# Fitting a nanobody to the strands and loops of a TNase-like domain

The target, a TNase-like domain-containing protein from Actinomycetota, posed a problem of mixed chemistry. Its strands placed isoleucines beside acidic side chains, while nearby loops presented histidine, proline, tyrosine and arginine. A binder had to cover nonpolar surface without stranding charged groups away from water or a hydrogen-bond partner.

Target sequence: MSRPYRRNSHKTVQRLFLLVLVVGGASFSGWWLGEQSSTSTQKWRVTAVIDGDTIEVVRRSQHDIVRLLGVDTPETHHPTKPVGCFGPEASAFSTHYLLGQSVDLEDDVEHRDIYGRRLAYVFLGGRLFNDVLLRHGLARLLVIAPNRAHGRDFLDSELLARHQKRGLWAKCGDE

Starting nanobody (VHH) sequence: EVQLVESGGGLVQAGGSLRLSCVASGIGANLDYMAWYRQPPGNERDWVATIGLSGTNYADSVKGRFTVSRDNAKNTLYLQMNSLEPEDTATYYCWDLRTRIWGQGTLVTVSS

All structures were computer models, and all effects on binding were predicted from them rather than measured. Numbering runs sequentially along each chain, not by an antibody scheme. Each step was compared with the reference, the best design up to that point.

In the starting model, binder Y33 in CDR1 lay against the target's strands, and CDR2 hydrogen-bonded to them. Binder Y37, W47, W95 and W102 gathered around target Y115, while CDR3 reached target I50, H77 and P79.

## Step 1: G52->I + G55->I

Were the binder to take on G52->I + G55->I, the predicted result would be a loss of binding. Both CDR2 glycines had only grazed target E56 and H63, and the variant could not be placed reliably. Branched side chains may have crowded the strands or restricted the loop, but neither substitution was tested alone.

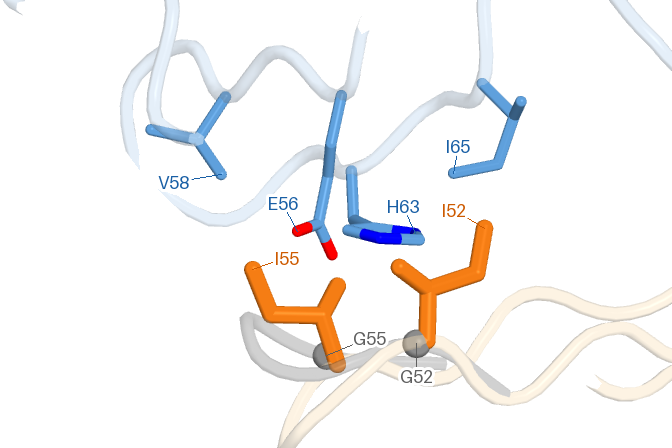
G52->I + G55->I laid onto the earlier pose, with old side chains gray, new ones orange, and target E56, V58, H63 and I65 blue. These views use one predicted model apiece and draw its polar contacts as dashes; the discussion ignores those that don't recur across predictions.

## Step 2: G52->Q + S54->D + T56->S

The binder bearing G52->Q + S54->D + T56->S underperformed the reference in the predictions. Binder S54 had hydrogen-bonded to target T47 and E56, whereas binder G52 and T56 made only marginal contact. No dependable pose emerged. An aspartate beside target E56 could have been repulsive, although the accompanying substitutions left the cause open.

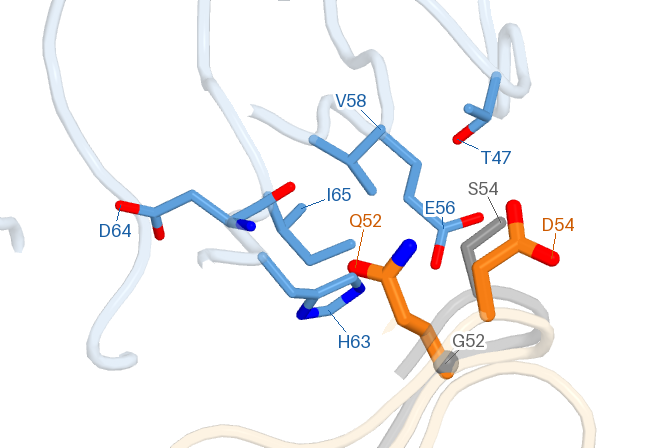
G52->Q + S54->D overlaid on the earlier pose, near target T47, E56 and H63.

## Step 3: Y33->K

Applied to this binder, Y33->K was predicted to be detrimental to binding. The tyrosine had rested against target I50, E56 and I65 and hydrogen-bonded to E56. Lysine might in principle have paired with that glutamate, but its binding mode was uncertain. A flexible, charged chain was probably a poor replacement for a ring covering isoleucines.

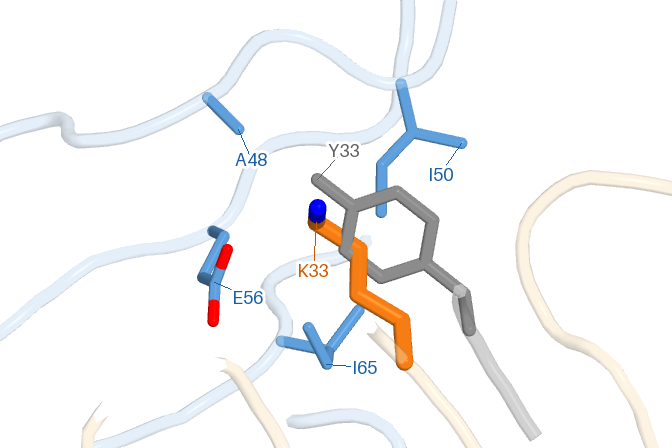
Y33->K with target A48, I50, E56 and I65.

## Step 4: L97->Y

Due to L97->Y, the modelled interaction was undermined. This CDR3 leucine had nestled among target I50, I65 and R117. The tyrosine variant found no convincing placement, which suggested that a longer, rigid side chain with a polar tip fitted that space less well.

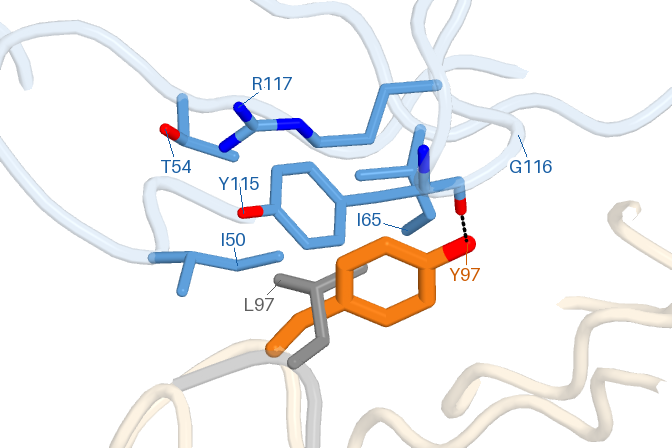
L97->Y with target I50, I65, Y115 and R117.

## Step 5: L97->K + I101->V

Were the binder to adopt L97->K + I101->V, weaker binding would be expected. Lysine put a positive charge where leucine had met target I50, I65 and R117, and valine shortened the side chain lying on target P79. Either could have hurt, and the variant's pose was too uncertain to distinguish them.

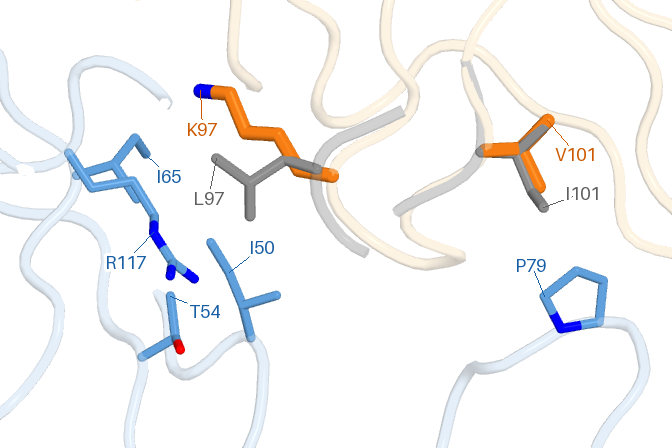
L97->K + I101->V overlaid on the earlier pose, near target I50, I65, P79 and R117.

## Step 6: Y33->N + T99->V + R100->G

The binder bearing Y33->N + T99->V + R100->G fell short of the reference in predicted binding. Binder T99 had contacted target P79, and binder R100 had sat near the like charge of target R117. Any relief from removing that charge was apparently outweighed, perhaps by losing the aromatic cover over target I50 and I65. No reliable structure was available to check this.

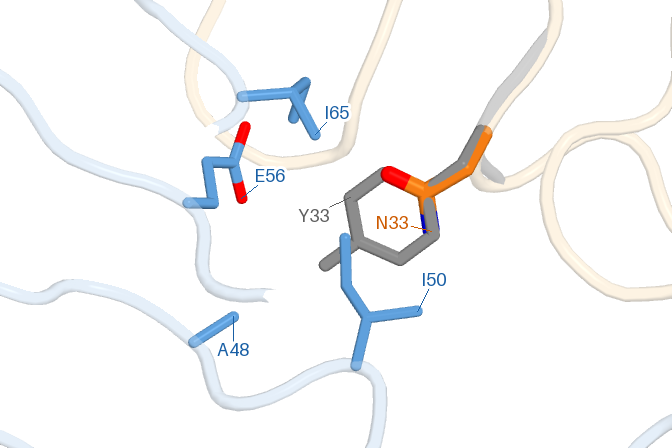
Y33->N overlaid on the earlier pose, near target A48, I50, E56 and I65.

## Step 7: L53->F + S54->T

Applied together, L53->F + S54->T were predicted to be roughly neutral for binding, and were not kept. Both positions retained backbone hydrogen bonds to target E56. The new threonine leaned on target T47 and V58 but lost serine's bond to T47. Binder Y33 gained contact with target A48 while losing its E56 hydrogen bond and I65 packing, and binder L97 left target R117. Gains and losses seemed to cancel.

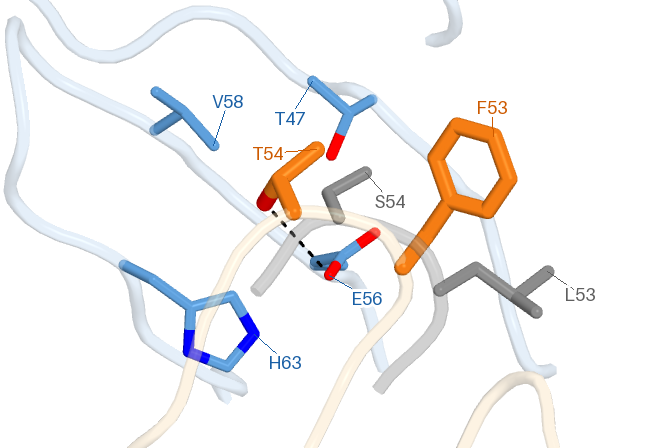
L53->F + S54->T with target T47, E56, V58 and H63.

## Step 8: R98->Y

Due to R98->Y, predicted binding was weakened. The CDR3 arginine had lain against target I50 and H77, and the tyrosine variant had no well-defined pose. Arginine offers a flexible hydrocarbon stem as well as a charge, and a stiff ring may have been unable to follow the same path.

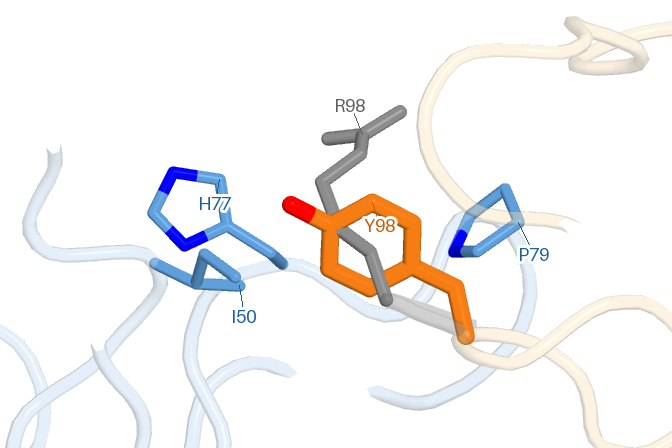
R98->Y with target I50, H77 and P79.

## Step 9: G55->D

Were the binder to take on G55->D, the computed result would be poorer binding. The glycine had sat close to target E56 and H63, with D64 also nearby. The variant could not be positioned with confidence, but repulsion from this acidic stretch was a plausible cause. The starting design remained the reference.

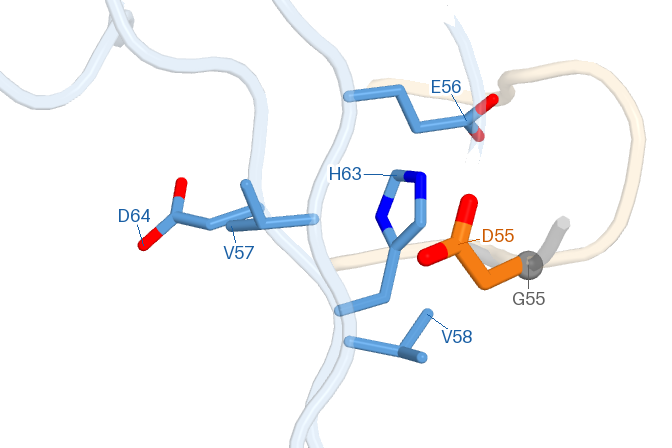
G55->D overlaid on the earlier pose, near target E56, H63 and D64.

## Step 10: S54->Q + G55->A + T99->K

The binder bearing S54->Q + G55->A + T99->K far outperformed the reference in predicted binding and replaced it. Binder A55 made a backbone hydrogen bond to target E56 and fitted against E56, D64 and I65, where glycine had hardly engaged. Binder Q54 bonded to the backbone of target T47 and kept its own backbone bond to E56. Binder K99 rested on target P79, as threonine had.

The pose also shifted. Binder Y33 left target E56 and hydrogen-bonded to R117, while binder W47 and T50 took over from Y37 in bonding to the backbone of target Y115. Closer seating of CDR2 may have driven the gain, but no single substitution could be credited.

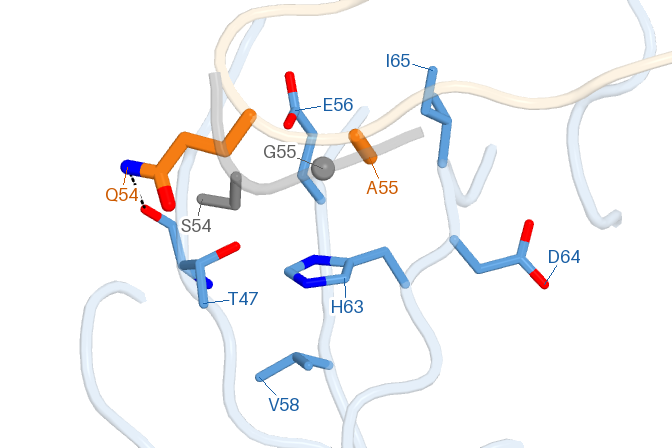
S54->Q + G55->A with target T47, E56, D64 and I65.

## Step 11: A55->V + I101->M

Applied to this binder, A55->V + I101->M was predicted to benefit binding, and both substitutions were carried forward. Valine preserved alanine's contacts and also reached target H63. Binder I101 had by now only skimmed target P79, and methionine found no lasting partner. Binder L53 gained packing against target I50, while binder Y33 lost it against I65. The contacts pointed to valine as the likelier contributor, though it was not isolated.

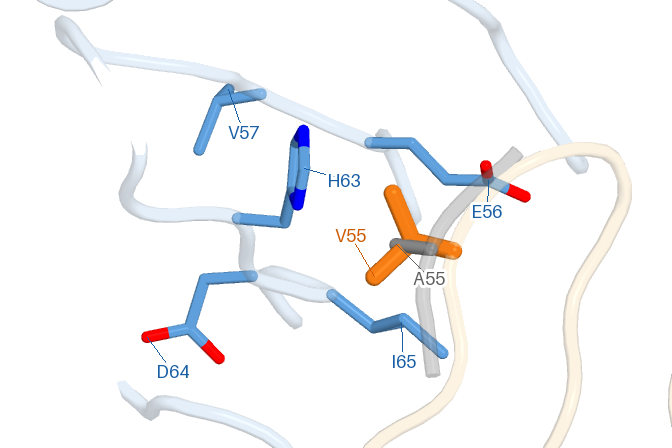
A55->V with target E56, H63, D64 and I65.

## Step 12: I51->L + N57->Y + R98->S

Due to I51->L + N57->Y + R98->S, the modelled interaction was severely undermined. Binder N57 had hydrogen-bonded to target D64 and the G116 backbone, and binder R98 to target H77 and the I50 backbone. Binder I51 had scarcely met the target. Serine probably lacked arginine's reach, and tyrosine may have been too bulky, but no trustworthy pose supported either explanation.

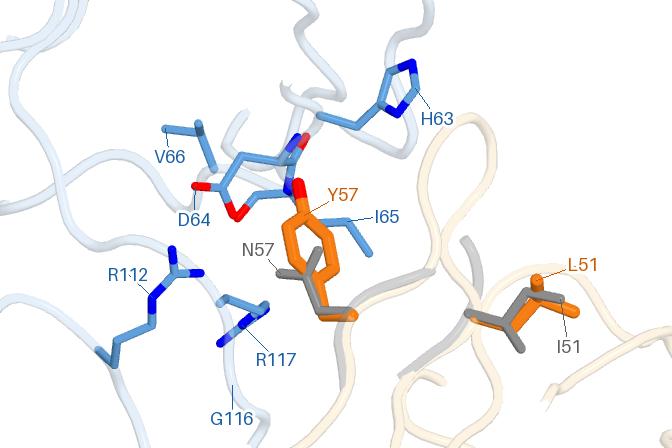
I51->L + N57->Y overlaid on the earlier pose, near target D64, I65, G116 and R117.

## Step 13: Y33->E + V55->R

Were the binder to acquire Y33->E + V55->R, a large loss of binding would be expected. Binder Y33 had covered target I50 and T54 and bonded to R117, while binder V55 sat against target E56, H63, D64 and I65. Each new charge had an opposite charge nearby, yet no clear binding mode emerged. Charge pairing apparently could not replace the fit of the original side chains.

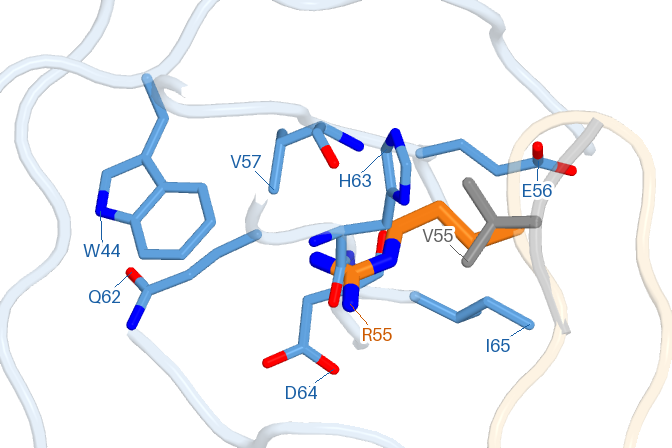
V55->R overlaid on the earlier pose, near target E56, H63, D64 and I65.

## Step 14: N57->V

The binder bearing N57->V outperformed the reference in the predictions and became the new one. Asparagine's hydrogen bonds to target D64 and the G116 backbone gave way to simple packing against D64. Interface hydrogen bonds must repay the cost of stripping water from polar groups, so these may have been worth little. Valine's preference for an extended backbone could also have helped.

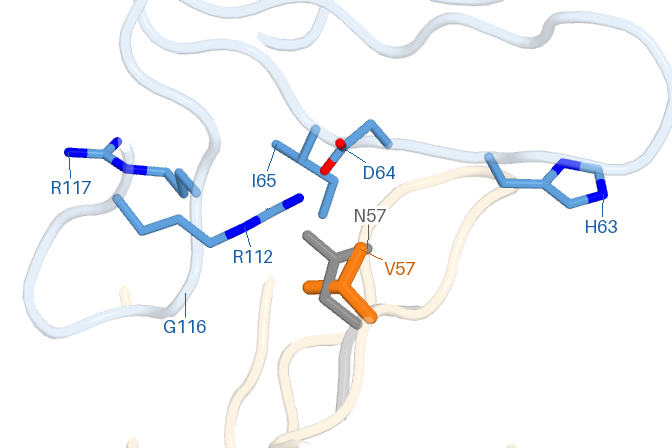
N57->V with target H63, D64, G116 and R117.

## Step 15: Y33->R + Q54->M + W95->F

Applied to this binder, Y33->R + Q54->M + W95->F was predicted to be highly detrimental. Arginine brought a like charge to a position that had bonded to target R117. Methionine lacked the amide that glutamine could offer the target T47 backbone, and phenylalanine presented a smaller ring to target Y115. With the variant's placement unresolved, the loss could not be apportioned.

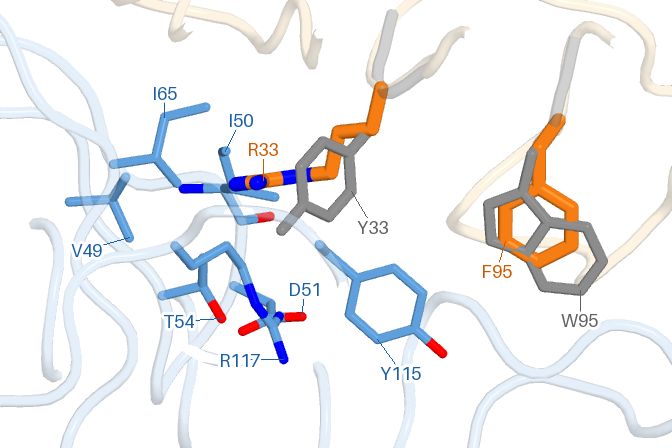
Y33->R + W95->F overlaid on the earlier pose, near target I50, I65, Y115 and R117.

## Step 16: L53->F

Due to L53->F, the computed interaction was greatly weakened. Leucine had packed against target A48 and I50, with its backbone bonded to E56. With phenylalanine the pose moved, leaving this residue only a glancing contact with E56. The same substitution had been tolerated alongside S54->T in step 7, before leucine had acquired that packing, so the position seemed to have become more selective as it engaged.

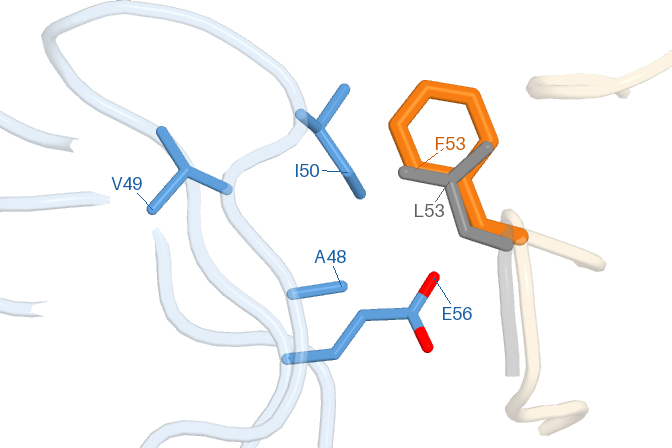
L53->F with target A48, V49, I50 and E56.

## Step 17: T50->L + I51->T

Were the binder to take on T50->L + I51->T, predicted binding would decline. Binder L50 reached target I65 and R117 but gave up threonine's hydrogen bond to the Y115 backbone. Binder position 51 stayed at the fringe of target I65. The lost bond may have mattered more than the added packing, or threonine at 51 may have supported the loop less well.

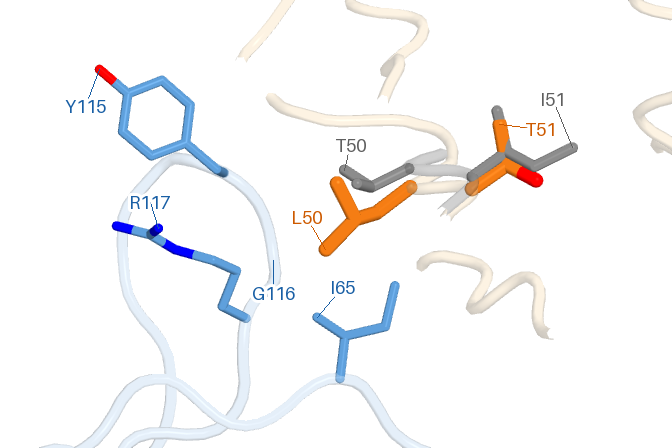
T50->L + I51->T with target I65, Y115, G116 and R117.

## Step 18: R100->K

The binder bearing R100->K performed much like the reference in the predictions, and the substitution was not kept. Arginine had only brushed target E75, H78 and P79, and lysine made no persistent contact. That was consistent with a charge-preserving exchange at the rim of the interface.

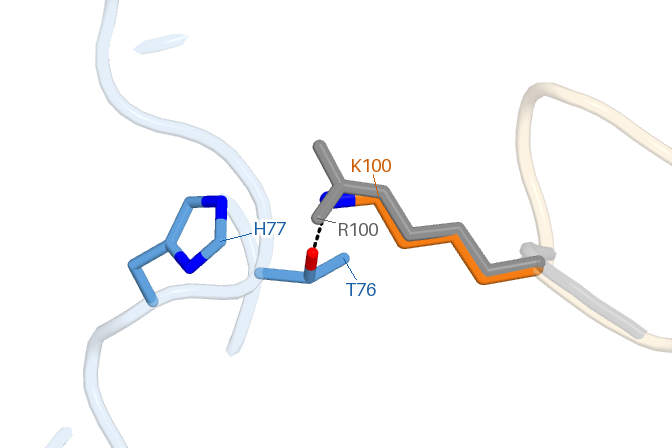
R100->K near target T76 and H77, with the old binder laid onto the new pose.

## The resulting design

The best design came from step 14 and carried S54->Q + G55->V + N57->V + T99->K + I101->M. Its predicted binding was far better than that of the starting nanobody, and its interface was modelled with confidence.

Final sequence: EVQLVESGGGLVQAGGSLRLSCVASGIGANLDYMAWYRQPPGNERDWVATIGLQVTVYADSVKGRFTVSRDNAKNTLYLQMNSLEPEDTATYYCWDLRKRMWGQGTLVTVSS

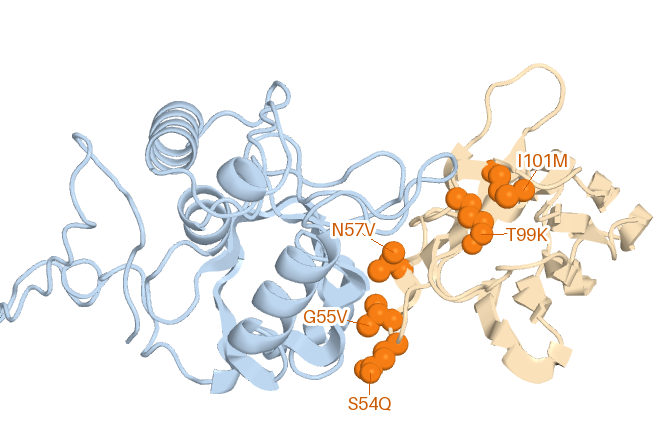
The whole final complex, with the target pale blue, the binder pale orange, and side chains that differ from the start as orange spheres.

## What this target wants from a binder

The predictions favored a CDR2 seated closely against the target's strands, with the backbone of binder positions 53 to 55 hydrogen-bonded to target E56. The preferred side chains were uncharged: leucine at 53 over target A48 and I50, glutamine at 54 reaching the target T47 backbone, and compact valines at 55 and 57 against the stretch around target D64. Among the gains, only valine at 57 was tested alone.

Elsewhere, the favored binder kept tyrosine at 33, covering target I50 and I65 while bonding to R117. Binder W47, W95 and L97 supplied nonpolar surface for target Y115, and binder Y37, W47 and T50 hydrogen-bonded to that loop's backbone. The long side chains of binder R98 and K99 met target H77 and P79, while binder positions 100 and 101 ended up peripheral.

The predictions disfavored aspartate at binder position 55 beside the acidic strands, and aromatic replacements at 97, at 98 and, once it was packed, at 53. Every variant that replaced binder Y33 or enlarged G52 also fared worse, though mostly in combination with other substitutions. Overall, they favored close fit and backbone hydrogen bonds over charges added opposite the target's own.